The starting design, a 63-residue minibinder, lay along its target, a DUF4402 domain-containing protein from Marinobacter sp. X15-166B, as an extended strand followed by a loop and two helices. The strand paired with target backbone on both sides, and the helices rested against the target's loops. Structures and binding outcomes alike were computed, and none was measured.

Target sequence: MLIKHKAVSLAAGIALHAYVGAAYAADITIENTVALSFGSFAAGSGGTVTVSPEDVRSASGGVVLFPSATVIAAEFVVRGDRNASYTLELPANNSVKLTAPGAHMELKDFSSDIIRTSGPLTGFLVGGSQTHSIGATLVVGNGQPPGDYSGSFTVTVNYN

Starting design: MSTATIPVVVHAVVPDAEFEYLPEELYERFMAEYEEEFRTDDPDRVRRAFDELARRLRRRRRR

Here is the predicted structure of the unmutated complex.
Amino acid sequence: MLIKHKAVSLAAGIALHAYVGAAYAADITIENTVALSFGSFAAGSGGTVTVSPEDVRSASGGVVLFPSATVIAAEFVVRGDRNASYTLELPANNSVKLTAPGAHMELKDFSSDIIRTSGPLTGFLVGGSQTHSIGATLVVGNGQPPGDYSGSFTVTVNYN
Amino acid sequence: MSTATIPVVVHAVVPDAEFEYLPEELYERFMAEYEEEFRTDDPDRVRRAFDELARRLRRRRRR
């Protein structure tokens, strides 16, 4: 997978420190490097499939998992000011759908590799970058129509 | 503020051919036997392996 970088010019570094006092001369950016994949499974009487930020898949209810080499958490890179902090926002439960012809499933319980007990997901750029892994839970209906499902979700970052 | 769109895929949701009720030993044996087919990221190959396994399960129940 090729990682595309949005470079921030270092040529403006000295002038910007003097001019703006702006910790944010560098725009914060996000680049997706790995798509989230739940692999293959049989729906059965329904339940959930969860992929953790550590690439661990599990199921609940009547869902039957098949061995799969394609189970992987989403990954993205945040870039910006050398040592800035930012808040990461993940989608609300049931706001993201995966579709196949005539059918859908929803995602919930988005999780990240950021350790949090309460409050916002806070990340820190180290030398101007940081990588995050994202997992989620897929809600599988009783007798979910067979097919290949796909979709996408949005992640948002803001400097603190 | 910056946003990115992250793709999500499920490679194959397959019909429940009574896999939910398989004894654990039989499930593990079949999953091991078809591991290479299920580990591919080719949905058609996964579906074919599933279909073959489902036919085998139906024959075992009939005799």

Each trial altered the best design so far, called the incumbent. Binder residues are spelled out here (valine 8), while three-letter names (Leu36) always belong to the target.

The first trial changed phenylalanine 38, which leaned from the first helix onto the target's Phe66 and Pro67, to tyrosine. Given this change, the model expected diminished binding. No reliable pose emerged, but the added hydroxyl may have been unwelcome on a nonpolar patch.

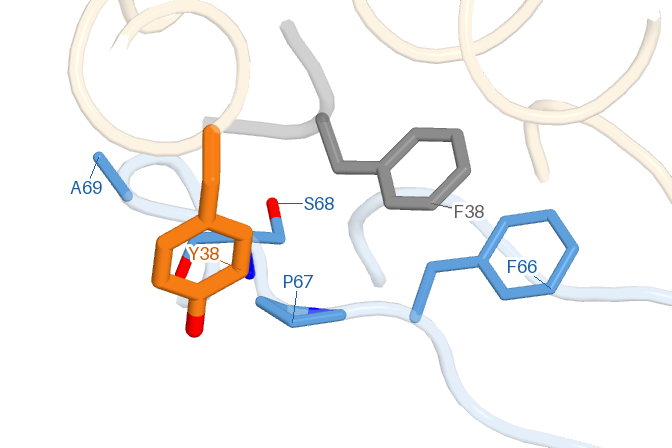
Phenylalanine 38 to tyrosine near Phe66 and Pro67, with the old side chain gray, the new one orange and target residues blue. Throughout, dashed lines are the polar contacts of just the one model drawn; the text counts only contacts that most of the models share.

The second trial changed valine 8 to tyrosine, valine 13 to isoleucine and glutamate 20 to serine. Valine 8 sat among Leu36, Phe38, Leu98, Leu107 and Phe153, valine 13 touched Phe41, Pro146 and Tyr149, and glutamate 20 hydrogen-bonded to Ser45. Bearing all three, the binder was predicted to bind less strongly. Its placement was uncertain; tyrosine might have overfilled the hydrophobic pocket, though no change was isolated.

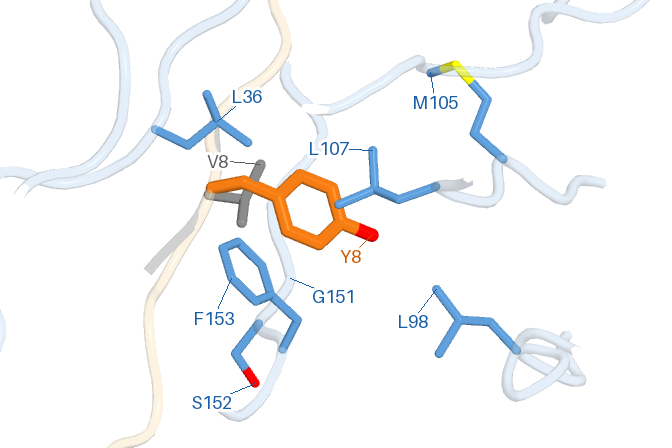
Valine 8 to tyrosine among Leu36, Leu98, Leu107 and Phe153.

Next, methionine 1, lying against Thr156 and Asn158 at the binder's tip, was changed to threonine. The variant's predicted binding paralleled the incumbent's, and the incumbent stayed. Threonine touched and hydrogen-bonded to Asn158, suggesting that a long nonpolar side chain was dispensable here.

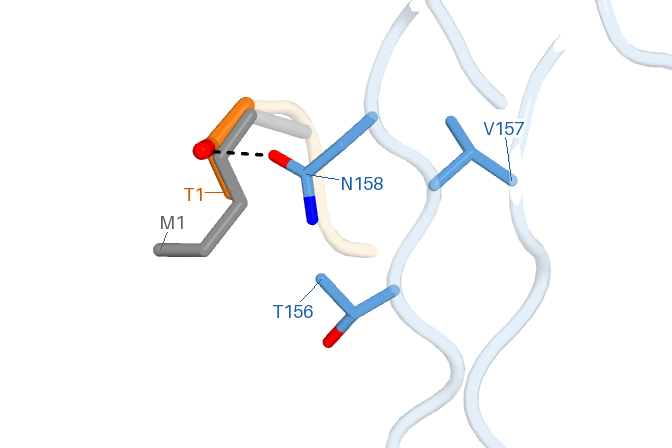
Methionine 1 to threonine beside Thr156 and Asn158.

The fourth trial changed valine 9 to arginine, valine 13 to leucine and valine 14 to aspartate. These had touched, respectively, Ser37, the pocket at Phe41 and Tyr149, and Ala42 and Phe66. The combination seemed to leave predicted affinity where it was, and was not kept. Arginine preserved the backbone pairing, while leucine took over valine 14's contacts and aspartate only grazed Pro146. The loop had apparently slipped by one residue.

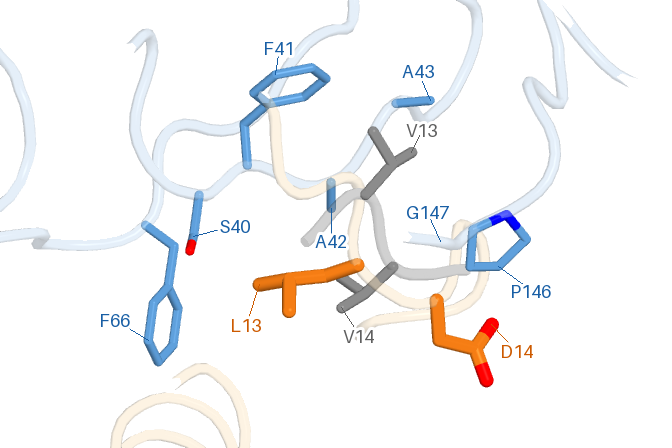
Valine 13 to leucine and valine 14 to aspartate near Phe41, Ala42, Phe66 and Pro146.

Methionine 1, still against Thr156 and Asn158, was then changed to tyrosine. Modelled engagement of the target persisted essentially unchanged, so methionine remained. The pose shifted, with tyrosine brushing Tyr159 and its neighbors finding new hydrogen bonds, again suggesting an undemanding tip.

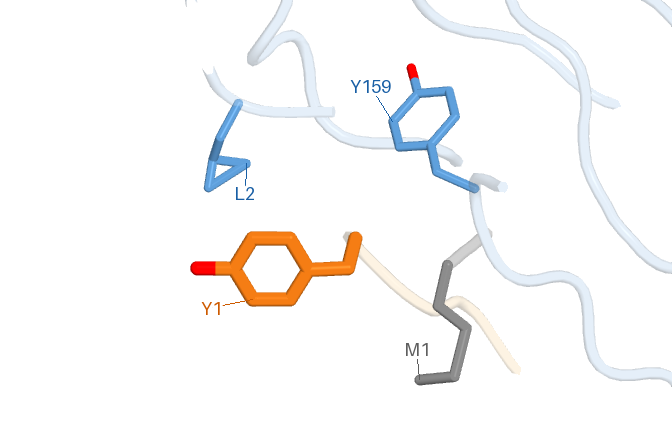
Methionine 1 to tyrosine with Leu2 and Tyr159.

The sixth trial changed valine 46, which scarcely reached Ser40 from the second helix, to phenylalanine. The model expected improved binding, and this variant became the incumbent. The ring lay against both Ser40 and Phe66, probably filling space between helix and target that valine had left open.

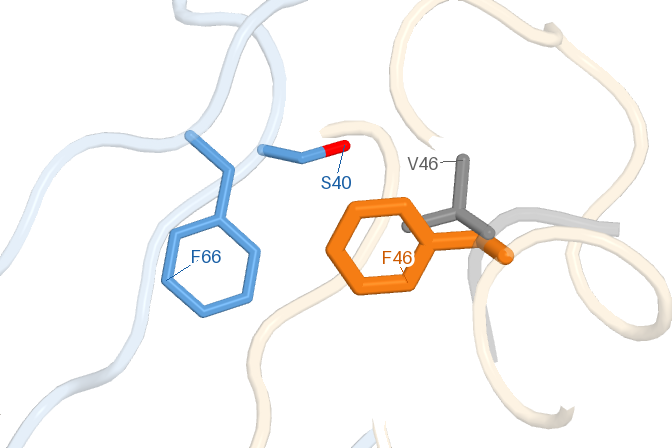
Valine 46 to phenylalanine beside Ser40 and Phe66.

Proline 43, in the same helix and touching Asp148, was changed to glutamate. So altered, the binder was predicted to bind less strongly. Glutamate made no lasting contact, and the binder's hydrogen bonds to Ala43 and Ser68 disappeared. Repulsion from Asp148 or the loss of proline's rigidity could have been responsible.

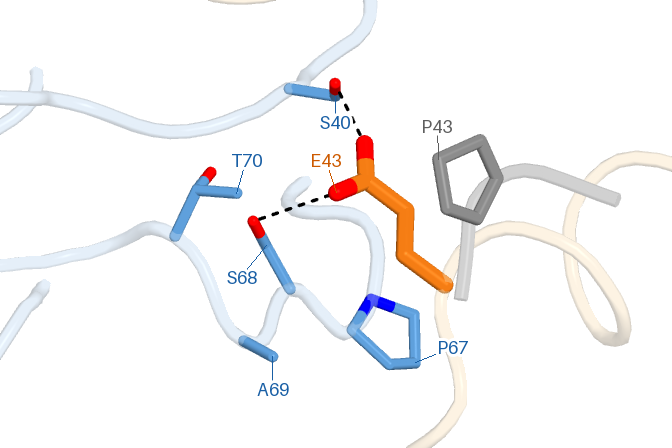
Proline 43 to glutamate with Ser40 and the loop from Pro67 to Thr70.

The eighth trial changed threonine 5 to glutamate, valine 13 to leucine and glutamate 37 to aspartate. Threonine had only skimmed the target around Ser152 and Thr154, valine had touched Phe41, Gln144 and Tyr149, and glutamate 37 had no steady partner. In the prediction, this variant far outperformed the incumbent and replaced it. Glutamate 5 hydrogen-bonded to the hydroxyl-bearing Ser152 and Thr154, while leucine kept valine's contacts and added Ala42, Ala43, Met105 and Pro146. Aspartate 37 stayed clear of the target. Polar pairing and a fuller pocket were both plausible causes, but credit could not be divided, and leucine 13 had brought no net gain in its earlier combination.

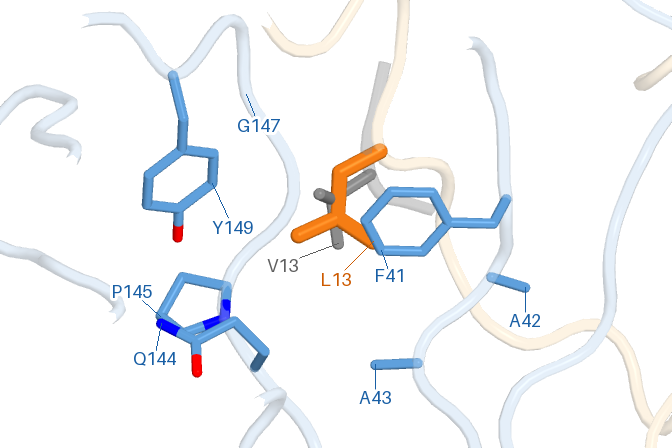
Valine 13 to leucine among Phe41, Ala43, Gln144 and Tyr149.

Valine 10, which touched Phe41 and Tyr149 just beyond the strand, was next changed to leucine. This appeared to leave predicted affinity much lower. Leucine touched the same rings but lost the backbone bond to Tyr149, and the binder also lost contact with Met105 and Ser45. The longer side chain may have disturbed the loop's seating.

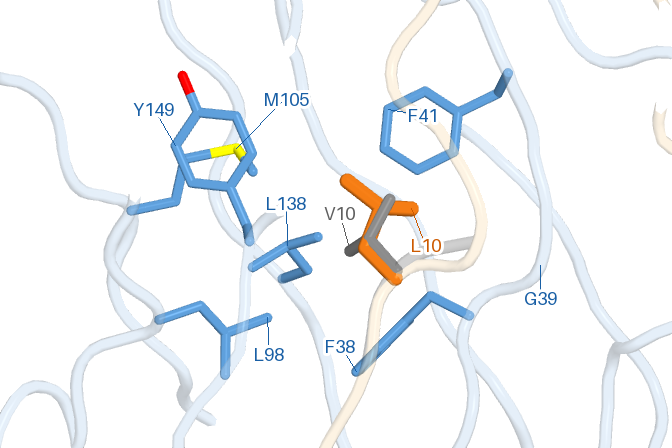
Valine 10 to leucine among Phe38, Phe41, Met105 and Tyr149.

The tenth trial changed proline 7 to serine, valine 14 to isoleucine and phenylalanine 19 to tyrosine. Proline had rested on Ala35, valine on Ala42 and Phe66, and phenylalanine on Val64 and Phe66. Computed engagement waned sharply. With no dependable pose and three simultaneous changes, the cause remained unknown.

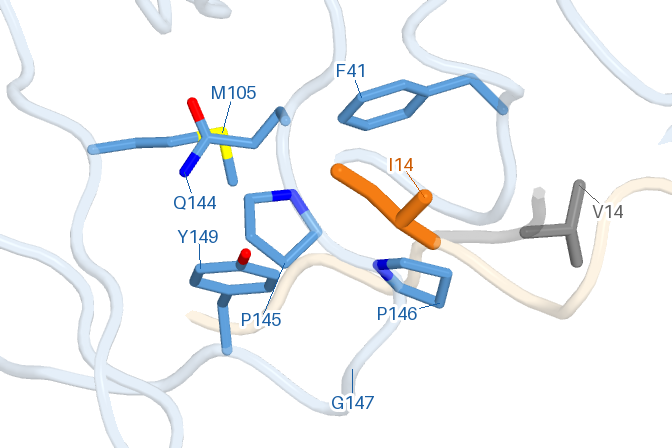
Valine 14 to isoleucine with Phe41, Met105, Pro146 and Tyr149.

Alanine 12, a loop residue whose backbone bonded to Gly39, Ser40 and Phe41, was changed to leucine. Given this change, the model expected greatly diminished binding. Leucine entered the pocket of Phe41, Gln144, Pro146 and Tyr149 and bonded to Gly147, the role of leucine 13, which lost Met105. The loop had apparently moved out of register.

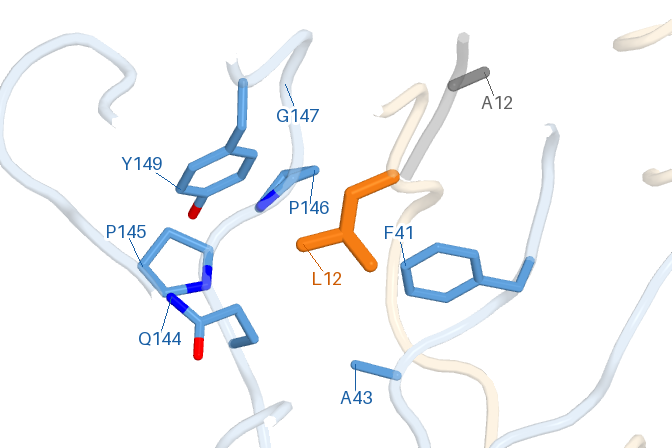
Alanine 12 to leucine near Phe41, Gln144, Pro146 and Tyr149.

The twelfth trial changed the same backbone-bonded alanine 12 to valine. This binder was predicted to bind far less strongly. Valine likewise settled against Phe41, Pro146 and Tyr149, suggesting that even a modest hydrophobic side chain could compete for its neighbor's pocket.

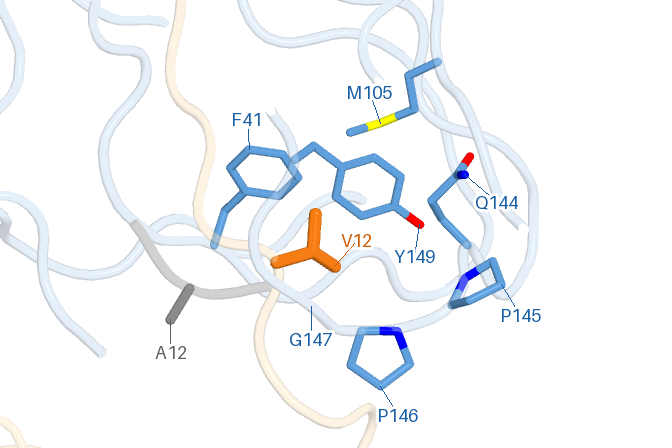
Alanine 12 to valine near Phe41, Pro146 and Tyr149.

Alanine 12 to leucine was then combined with phenylalanine 19 to leucine and arginine 39 to proline. Phenylalanine had covered Val64 and Phe66, and arginine, in the first helix, had touched Pro67 and bonded to the backbone of Ser68. Predicted binding fell far short of the incumbent's. Leucine 12 again occupied the pocket, and positions 19 and 39 lost steady contact. Since leucine 12 alone had been so costly, the other changes could not be judged.

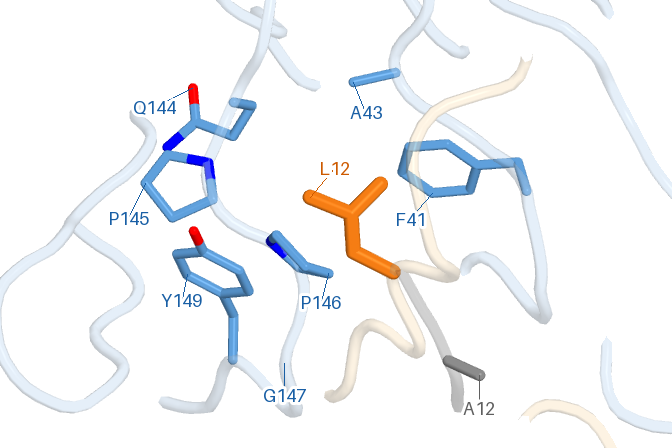
Alanine 12 to leucine with Phe41, Ala43, Pro146 and Tyr149.

The fourteenth trial changed alanine 54, a second-helix residue without steady target contact, to valine. It seemed to leave predicted affinity higher, and the variant became the incumbent. Valine made no steady contact either, so the interface offered no explanation; better packing within the binder was one possibility.

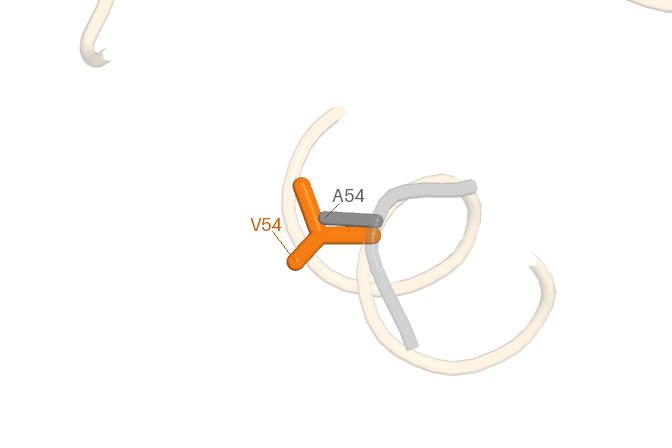
Alanine 54 to valine, with no target residue near enough to be drawn.

Three adjacent changes followed: valine 10 to leucine, histidine 11 to arginine and alanine 12 to leucine. Valine had touched Phe41 and Tyr149, histidine Gly39, and alanine the backbone from Gly39 to Phe41. Modelled engagement dropped steeply. Leucine 10 reached Phe38, Met105 and Leu138, and arginine formed a salt bridge with Asp148, but leucine 12 displaced leucine 13 toward Phe66. The new contacts apparently could not compensate for the shifted loop.

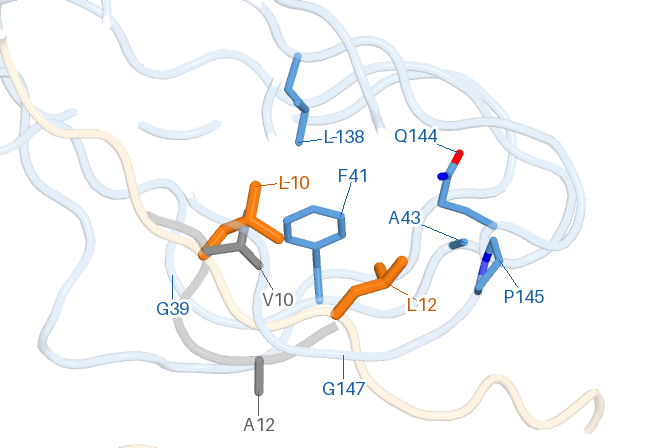
Valine 10 to leucine and alanine 12 to leucine near Phe41, Leu138 and Gln144.

The sixteenth trial changed alanine 12, still bonded to that backbone stretch, to leucine alone, now with valine 54 present. The model expected much weaker binding. Leucine again took the pocket and the bond to Gly147, so the slippage seemed indifferent to the helix change.

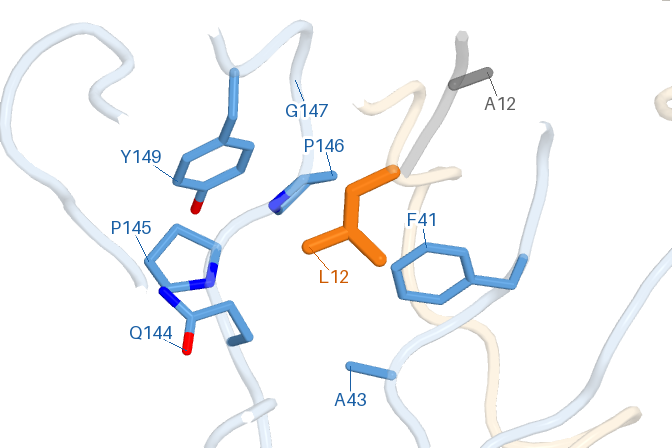
Alanine 12 to leucine beside Phe41, Gln144, Gly147 and Tyr149.

Phenylalanine 46, by then resting on Ser40, was changed to leucine. Bearing leucine, the binder was predicted to bind far less strongly. The new side chain hardly reached Ser40, and the first helix lost contacts with Phe66 and Pro67. Like valine, leucine was probably too small to seat the helices as the ring did.

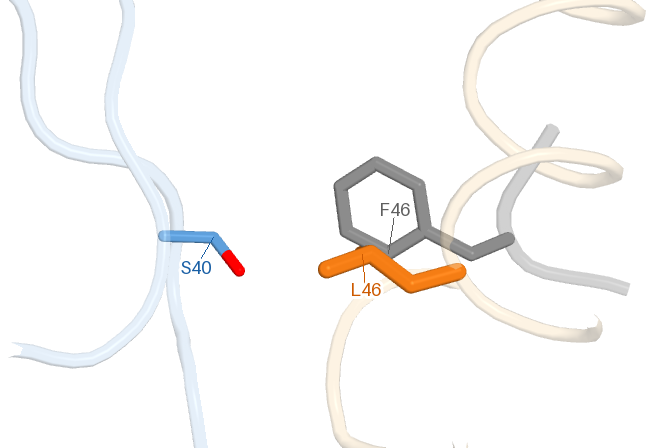
Phenylalanine 46 to leucine beside Ser40.

Glutamate 20, a loop residue that hydrogen-bonded to Ser45 and touched Gly62, was changed to proline. The variant greatly underperformed the incumbent in predicted binding. Proline merely brushed Gly44 and Val64; it lacked a polar side chain to hold Ser45 and may also have constrained the loop.

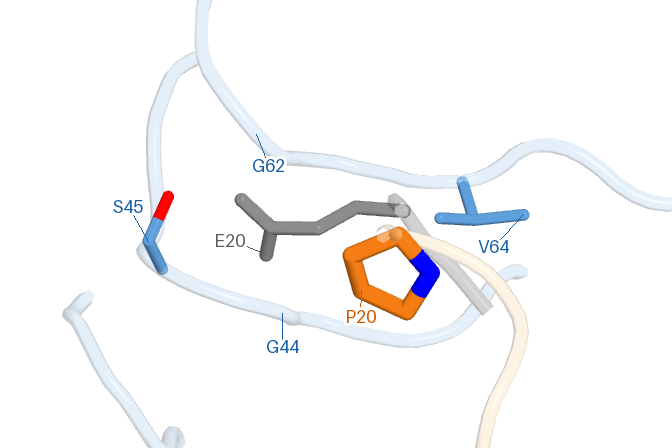
Glutamate 20 to proline near Gly44, Ser45, Gly62 and Val64.

The nineteenth trial changed arginine 39, which lay along Pro67, Ser68 and Ala69 and bonded to the backbone of Ser68, to glutamate. This appeared to leave predicted affinity lower. Glutamate still touched Pro67 and Ser68 but lost Ala69 and the hydrogen bond, plausibly because it was shorter and could not donate to a backbone carbonyl.

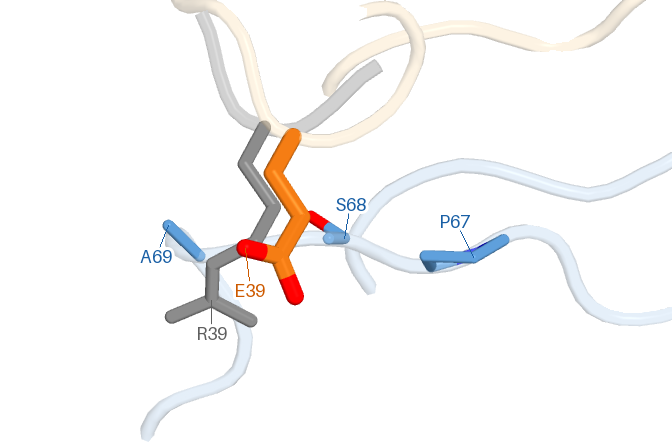
Arginine 39 to glutamate along Pro67, Ser68 and Ala69.

The best design overall came from the fourteenth trial and carried threonine 5 to glutamate, valine 13 to leucine, glutamate 37 to aspartate, valine 46 to phenylalanine and alanine 54 to valine. Its interface was confidently modelled, and its predicted binding far exceeded that of the starting design.

Final design: MSTAEIPVVVHALVPDAEFEYLPEELYERFMAEYEEDFRTDDPDRFRRAFDELVRRLRRRRRR

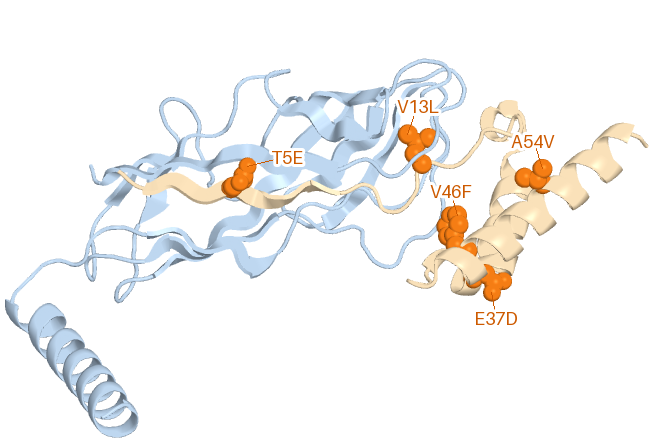
The final complex, with the target pale blue, the binder pale orange and side chains that differ from the start as orange spheres.

The predictions favored a strand paired with the target's backbone on both sides, with compact hydrophobic residues facing inward: isoleucine 6 toward Phe76 and Phe153, valine 8 toward Leu36 and Leu107, and valine 10 toward Phe41 and Tyr149. In the loop they favored a small alanine at 12, leaving the neighboring pocket to position 13, and glutamate 20 to hold Ser45. Leucine 13 and glutamate 5 were favored as part of a combination, while position 1 was permissive.

From the helices, the modelled target preferred phenylalanine 38 against Phe66 and Pro67, a long hydrogen-bond donor at 39, proline at 43 and an aromatic ring at 46, with valine 54 helping for unexplained reasons. The predictions disfavored leucine at 10 or 46, proline at 20, tyrosine at 38, glutamate at 39 or 43 and, most consistently, a larger hydrophobic residue at 12, which gained contacts of its own while pulling the loop out of register.